# Tuning a nanobody against glycine cleavage system H protein

The starting design is a 112-residue nanobody, and its target is the glycine cleavage system H protein of an Omnitrophica bacterium. All the structures and binding outcomes here are computed, and none has been measured.

The target: MVSPQELLYTQTHEWAKIEDNTVKIGISFYLQSHLGEITFLELPPLGRRVKQFEKIAVIEAMKAVVDIHSPLSGEVIQINEKLKETPQLINSSPYQEGWLLILKIENPEEKSQLMSFEEYEKFLQTTG

The starting nanobody: EVQLVESGGGLVQAGGSLRLSCVASGIDISINILAWYRQPPGNERDWVATIAIVGTNYADSVKGRFTVSRDNAKNTLYLQMNSLEPEDTATYYCWDPQNDIWGQGTLVTVSS

Modelled complex:
């Protein structure tokens, strides 16, 4: 059970849950609510290495197509296979069943550039 | 449309200083994540620094020598480079990861 208050967030509305040397990544309730029903997503292959904030996935939804950016540098070690059949889990369960992928973290110091839940909530108020 | 234009590169002696500029259009530099990368001759682009609303991170090789700052009135990102070393020779690029836009780069050559 993932609590939103315990997550870190990006300016592009990804959440990150860090456990040991891995990070689980999804999108926030705010983003999925603005996208509408998600119909398709393109997830990265296992083993792909990415830079912090690099595009790592694409979500296609009823209202928009958006790029998903990595909160941390790392290597893709797991993707959520359930989303291939049921992408709507991102809408219905963005913090639980709707996670996207897991990275092996390359540079743990990068987490200092992610927002706490409180910082993210304040950020949302300034973006409208 | 988002554009980034770097300037301020040139030839400098080791131990010297330069300030690079990245002028942005089509984005609000005061809130966007931006990064500096550099490409040494014959090599891949290496990360230098990233500025976000919560703070700025630097590569170990430049910590204490390089500083990133913003001028919001000019919509410009700066890279102040001090105590330059020949190993800092590279083309320097500004990157907007959200829009995946790179500038054209500015060449810095540090002579020994």
């Amino acid at each position: 059970m993932v609590s939103p208050q315990e997550l870190l967030y990006t300016q592009t509305h990804e959440w990150a849950k860090i456990e040991d040397n891995t990070v689980k990544i999804g999108i926030s309730f705010y983003l999925q609510s603005h996208l509408g029903e998600i119909t398709f997503l393109e997830l990265p292959p296992l083993g792909r290495r990415v830079k912090q904030f690099e595009k790592i996935a694409v979500i296609e939804a009823m209202k928009a197509v958006v790029d998903i950016h990595s909160p941390l540098s790392g290597e893709v070690i797991q993707i959520n296979e359930k989303l291939k059949e049921t992408p709507q889990l991102i809408n219905s369960s963005p913090y639980q069943e709707g996670w996207l992928l897991i990275l092996k973290i390359e540079n743990p110091e990068e987490k200092s550039q992610l927002m706490s839940f409180e910082e993210y909530e304040k950020f949302l108020q300034t973006t409208g | 449309e988002v554009q980034l234009v770097e300037s301020g590169g040139g030839l400098v002696q080791a131990g010297g200083s330069l300030r690079l500029s990245c002028v942005a259009s089509g984005i609000d530099i005061s809130i966007n994540i931006l990064a500096w990368y550099r490409q040494p001759p014959g090599n891949e682009r290496d990360w230098v620094a990233t500025i976000a609303i919560v703070g700025t991170n630097y590569a170990d090789s430049v910590k204490g020598r390089f500083t990133v700052s913003r001028d919001n009135a000019k919509n410009t990102l700066y890279l102040q480079m001090n105590s330059l070393e020949p190993e800092d020779t590279a083309t320097y690029y500004c990157w907007d990861p959200q829009n995946d836009i790179w500038g054209q780069g500015t060449l810095v050559t540090v002579s020994s």

Residues are numbered sequentially along each chain, without an antibody numbering scheme.

The nanobody sits mostly on the target's loops and short helices. CDR1 lies against the target's Q11 and F53, CDR2 reaches from there to S112, Q113, M115 and F123, and CDR3 meets T12, F53, E54 and H69. The framework joins in too: its Y37 rests on the target's K51, and its K63 forms a salt bridge with the target's E109, which also lies close to the like-charged D60 of the binder. Each step makes a mutation in the current lead, the best design up to that point, and is judged against it.

1. The binder's A52, in CDR2, only grazes the target's Q11 and Q113. What does A52F do to affinity? It lowers predicted affinity sharply, and the complex can no longer be modelled with confidence. A light contact need not mean spare room: the alanine probably sits in a space too tight for a phenyl ring.

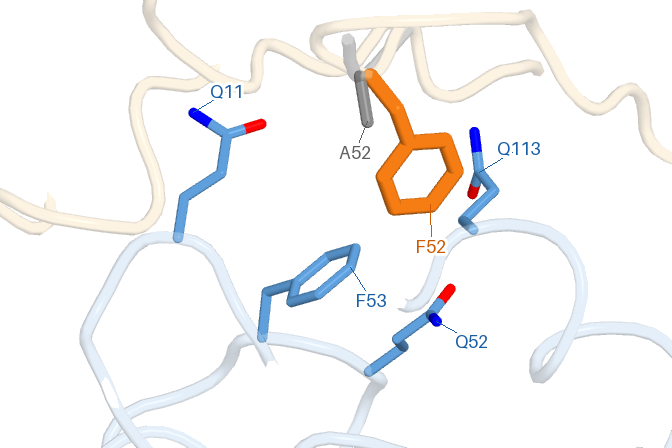
A52F laid onto the earlier design's pose near the target's Q11, Q52, F53 and Q113, with the old side chain gray, the new one orange and target residues blue. Dashes in these pictures mark polar contacts in a single prediction; the text goes by what most predictions agree on, which may be fewer bonds.

2. Also in CDR2, G55 makes a backbone hydrogen bond to the target's Q113. Is G55V likely to gain or lose affinity? It is likely to lose a great deal, and no reliable pose emerges. Glycine permits close approaches and backbone angles that a branched valine resists, and either could matter here.

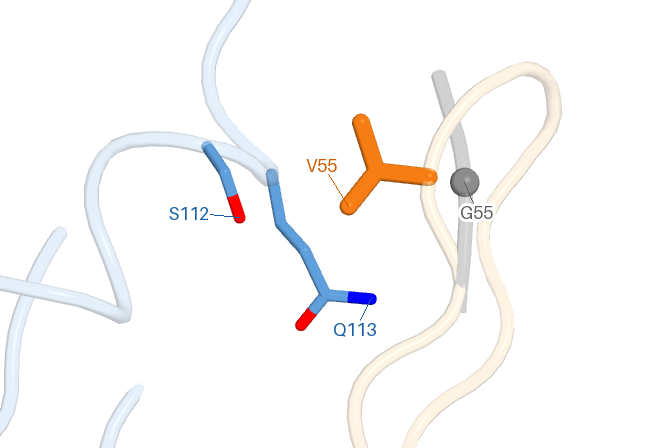
G55V placed on the earlier design's pose, beside the target's S112 and Q113.

3. Its CDR2 neighbor V54 packs against the target's Q113 and M115. Would V54K bind better or worse than the current lead? Better, by prediction. The lysine keeps both contacts, reaches the target's E119 to pack against it and form a salt bridge, and hydrogen bonds to the backbone of L114. Its carbon chain seems to do the valine's job while its charged tip finds new partners. V54K becomes the current lead.

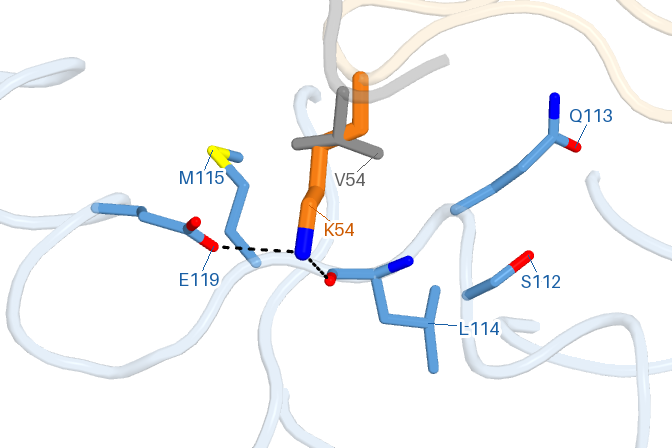
V54K with the target's S112, Q113, L114, M115 and E119.

4. In CDR3, Q98 rests on the target's T12 and has a backbone hydrogen bond with H69. What happens to binding with Q98L? It likely goes up. Leucine gives up the hydrogen bond but packs on both T12 and H69, while elsewhere the binder's I53 loses a contact with the target's M115. Nonpolar cover for the threonine methyl and histidine ring appears to be worth the trade. The current lead is now V54K/Q98L.

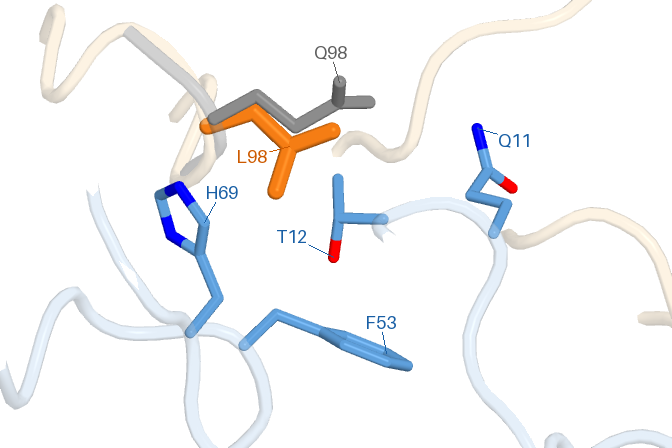
Q98L among the target's Q11, T12, F53 and H69.

5. The binder's L98 now lies against the target's T12 and H69. Is the design improved by L98F? It appears not, as predicted binding worsens. Phenylalanine keeps both contacts and adds the target's F53, so the contacts alone do not explain the drop. A flat, rigid ring may fit less comfortably than leucine.

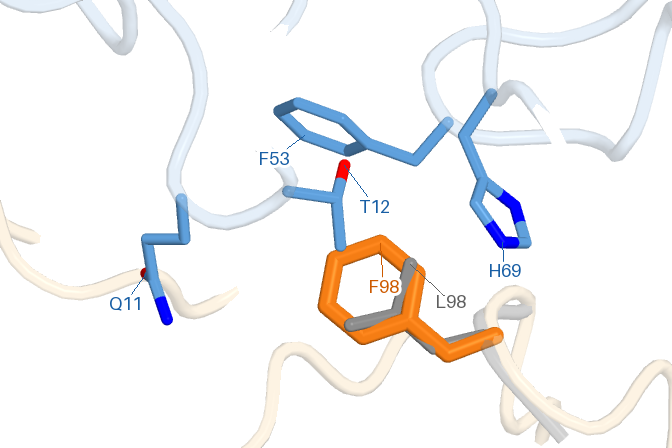
L98F and the target's Q11, T12, F53 and H69.

6. Will the target be held less tightly after L98W replaces the same leucine on its T12 and H69? Yes, the model expects a looser hold. Tryptophan touches both residues and extends to the target's Q11, which loses its packing with the binder's I33 and gains packing with I53. The bulky ring may be rearranging its neighbors without improving the fit.

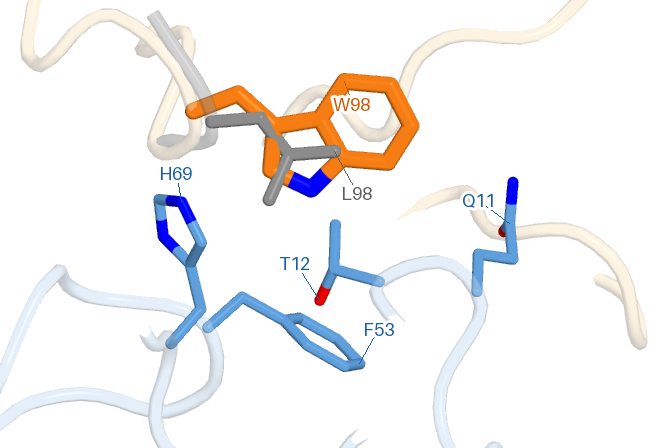
L98W shown with the target's Q11, T12, F53 and H69.

7. What does L98K, which puts a positive charge where leucine meets the target's T12 and H69, do to affinity? It lowers it in the prediction. Lysine packs on T12 but trades packing on H69 for a backbone hydrogen bond, much as the original glutamine had. The binder's I53 gains packing and a backbone hydrogen bond with the target's Q11, apparently too little to offset a charge that finds no salt bridge.

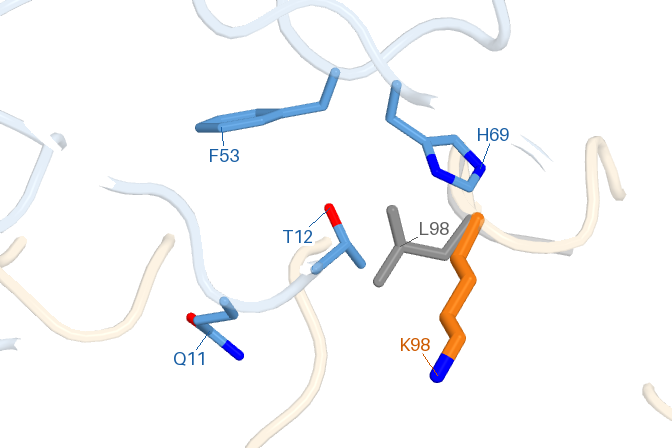
L98K near the target's Q11, T12, F53 and H69.

8. Next door in CDR3, P97 packs on the target's F53. Is P97F likely to gain or lose affinity? A heavy loss is likely, and the model cannot place the binder with confidence. Proline both stiffens a loop and offers a compact surface to an aromatic ring, and phenylalanine probably sacrifices one or both benefits.

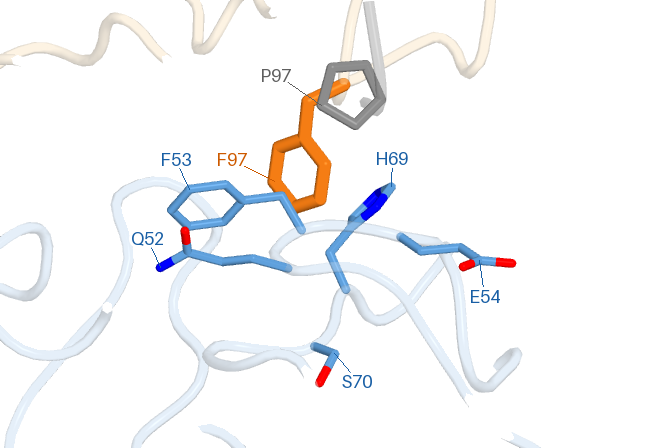
P97F overlaid on the earlier design's pose, with the target's Q52, F53, E54, H69 and S70.

9. T50, in CDR2, packs on the target's F53 and makes a backbone hydrogen bond with Q113. Would T50S bind better or worse than the current lead? It is predicted to be far worse. The hydrogen bond survives and the binder's I53 regains its contact with the target's M115, but position 50 no longer packs on F53. Serine is threonine minus a methyl group, so that small piece of nonpolar surface seems to matter a lot.

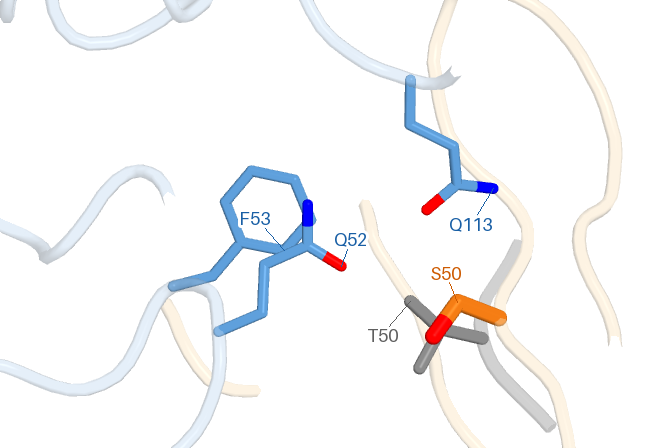
T50S beside the target's Q52, F53 and Q113.

10. In CDR1, I33 leans on the target's Q11 and F53. What happens to binding with I33A? It likely goes down. Alanine still touches F53 but no longer packs on Q11, which suggests that isoleucine is useful because it spans the two.

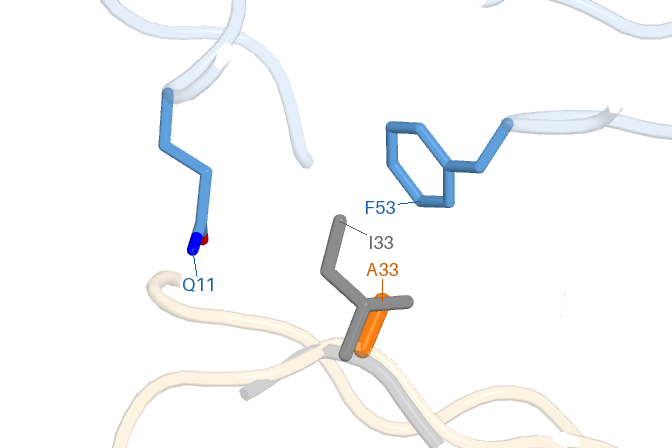
I33A with the target's Q11 and F53.

11. The binder's K54 lies along the target's Q113, M115 and E119, with a salt bridge to E119 and a hydrogen bond to the L114 backbone. Is the design improved by K54R? It appears not: predicted binding falls steeply, and no trustworthy pose remains. Positive charge alone seems insufficient, perhaps because arginine's broad, flat tip cannot sit where lysine's small one does.

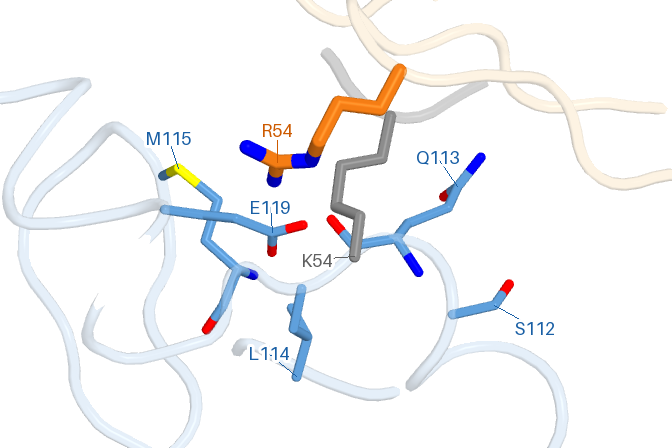
K54R set onto the earlier design's pose, near the target's S112, Q113, L114, M115 and E119.

12. G55A adds just a methyl group to the CDR2 glycine whose backbone bonds to the target's Q113. Will the target be bound less tightly? Yes, much less tightly in the model. The hydrogen bond remains and the binder's T50 gains packing on Q113, so no lost contact accounts for the result. As with valine, crowding or backbone strain is a plausible cause.

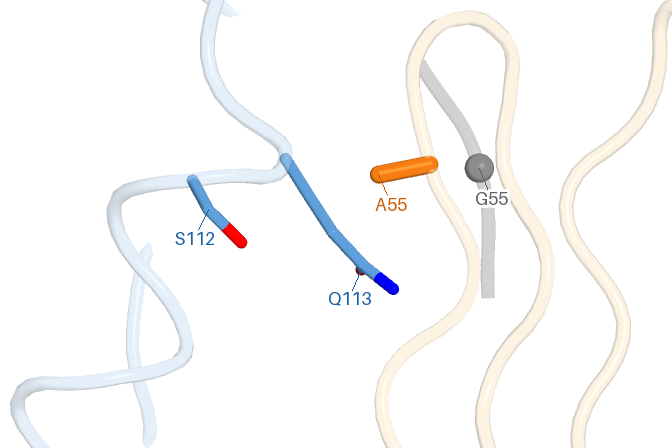
G55A next to the target's S112 and Q113.

13. K54F puts an aromatic ring in place of the lysine that packs on the target's Q113 and M115 and bonds to E119 and L114. What does it do to affinity? It cuts predicted affinity severely and leaves the pose uncertain. Phenylalanine can make neither of lysine's polar bonds, and since the smaller valine did give a pose, the ring's bulk may be a problem too.

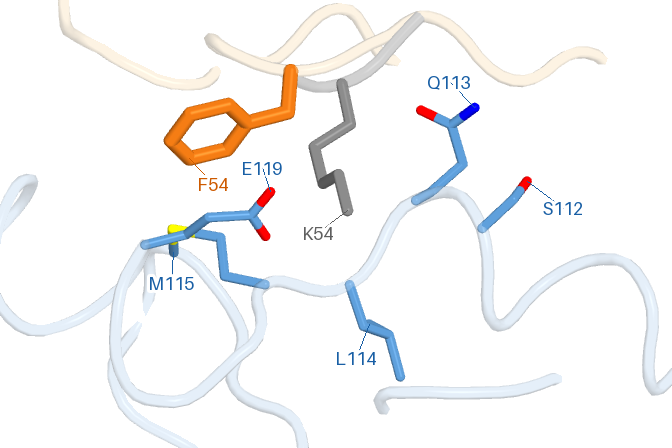
K54F with the target's S112, Q113, L114, M115 and E119.

14. Is L98N, a polar replacement for the CDR3 leucine on the target's T12 and H69, likely to gain or lose affinity? It is likely to lose a lot. Asparagine makes only glancing contact with either residue and probably offers too little nonpolar surface. Elsewhere, the binder's T50 gains packing on the target's Q113, and its I53 packs and forms a backbone hydrogen bond with Q11, without rescuing the result.

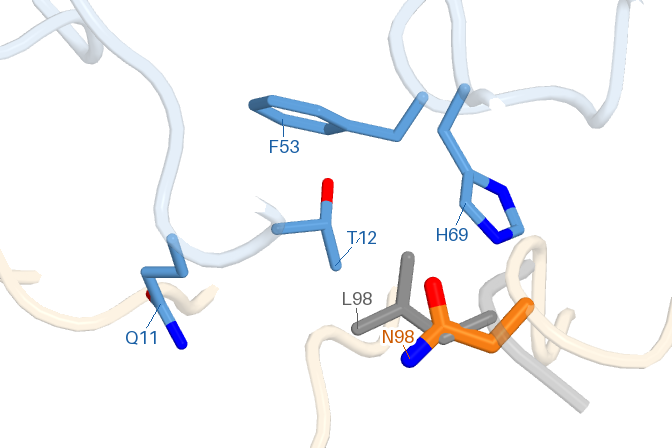
L98N among the target's Q11, T12, F53 and H69.

15. Would G55Y, with a large ring at the glycine that bonds to the target's Q113, bind better or worse than the current lead? Far worse, the model says, and it finds no convincing pose. Together with valine and alanine, this suggests the position has little tolerance for any side chain.

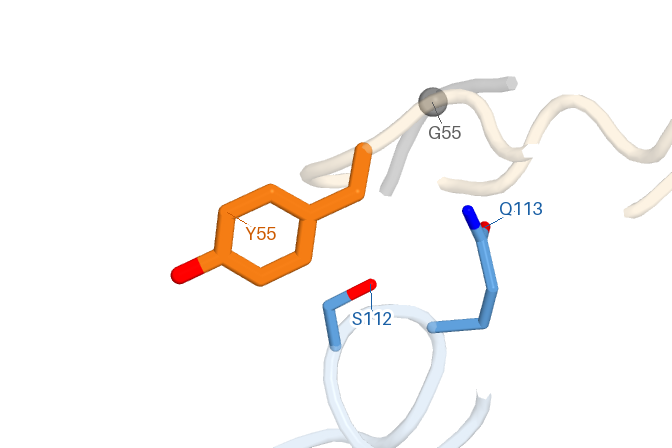
G55Y beside the target's S112 and Q113.

16. What happens to binding when L98R swaps the leucine on the target's T12 and H69 for arginine? It likely drops a long way. Like lysine, arginine keeps T12 and has a backbone hydrogen bond with H69 in place of packing. An unpartnered charge is again a plausible cost, though the contacts at this position do not show why arginine fares worse.

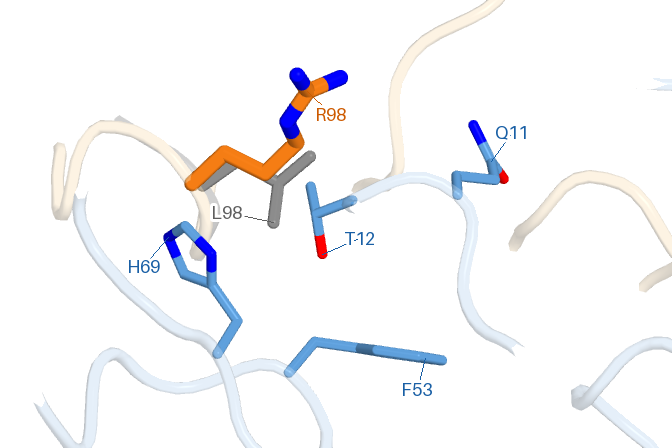
L98R near the target's Q11, T12, F53 and H69.

17. K54T shortens the CDR2 side chain that runs past the target's Q113 and M115 to bond with L114 and E119. Is the binder improved? It appears not, with far weaker predicted binding and no dependable pose. Threonine is uncharged and probably too short to reach E119. It is about the size of the original valine, so its hydroxyl may also suit the spot beside M115 poorly.

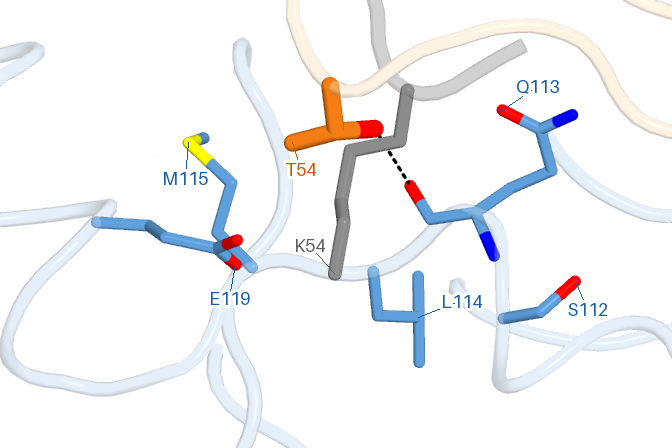
K54T shown with the target's S112, Q113, L114, M115 and E119.

18. Will the target be bound less tightly after T50D changes the threonine that packs on its F53 and bonds to Q113? Yes, predicted binding is much weaker, and the model settles on no clear arrangement. Like serine, aspartate lacks the methyl group, and it would presumably also press a negative charge against an aromatic face.

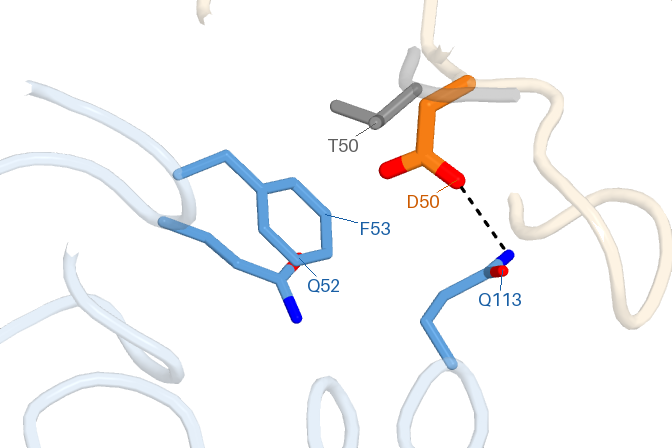
T50D with the target's Q52, F53 and Q113.

19. What does L98E, which brings a negative charge to the leucine's place on the target's T12 and H69, do to affinity? It lowers predicted affinity. Glutamate holds on to T12 but loses H69, while the binder's T50 and I53 gain the same contacts with the target's Q113 and Q11 that they did with asparagine. Neither sign of charge seems to serve this patch as well as leucine does.

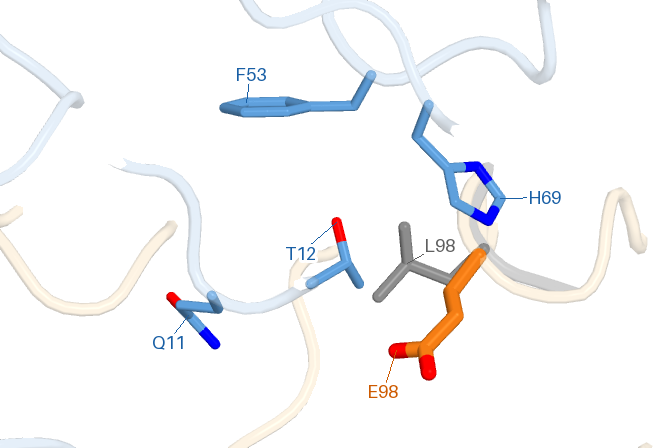
L98E and the target's Q11, T12, F53 and H69.

The best design overall is V54K/Q98L. It is predicted to bind far better than the starting nanobody, and its modelled interface carries moderate confidence.

Its sequence: EVQLVESGGGLVQAGGSLRLSCVASGIDISINILAWYRQPPGNERDWVATIAIKGTNYADSVKGRFTVSRDNAKNTLYLQMNSLEPEDTATYYCWDPLNDIWGQGTLVTVSS

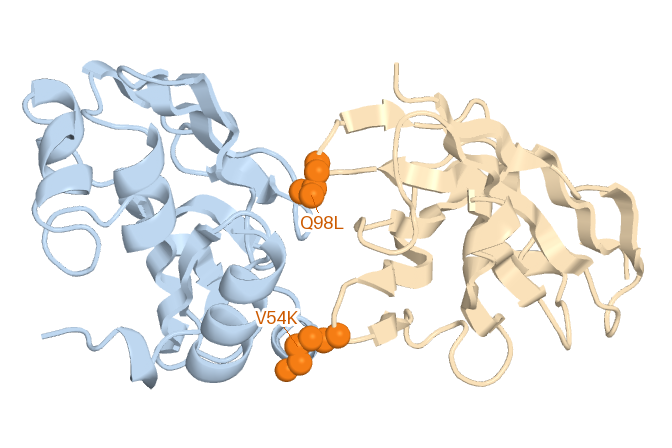
The whole final complex, with the target pale blue, the binder pale orange and the side chains that differ from the start as orange spheres.

So what does this target want from a binder? The predictions favor a close, compact nonpolar fit around its F53, supplied by the binder's I33, T50, A52 and P97. Trimming I33 or T50 weakens predicted binding, as does a charge at 50 or a phenyl ring at 52 or 97.

Along the target's Q113 to E119 stretch, they favor lysine at binder position 54, slender enough to lie on Q113 and M115 and long enough to bond with the L114 backbone and E119. Arginine, phenylalanine and threonine are poor substitutes. Beside it, position 55 is best left as glycine, its backbone bonded to the target's Q113.

Over the target's T12 and H69, they favor a medium-sized aliphatic side chain at binder position 98, where leucine outdoes every aromatic, polar and charged residue tried. Throughout, the things to avoid are extra bulk in tight places, charges without partners, and the assumption that a similar residue or an added contact will make a better design.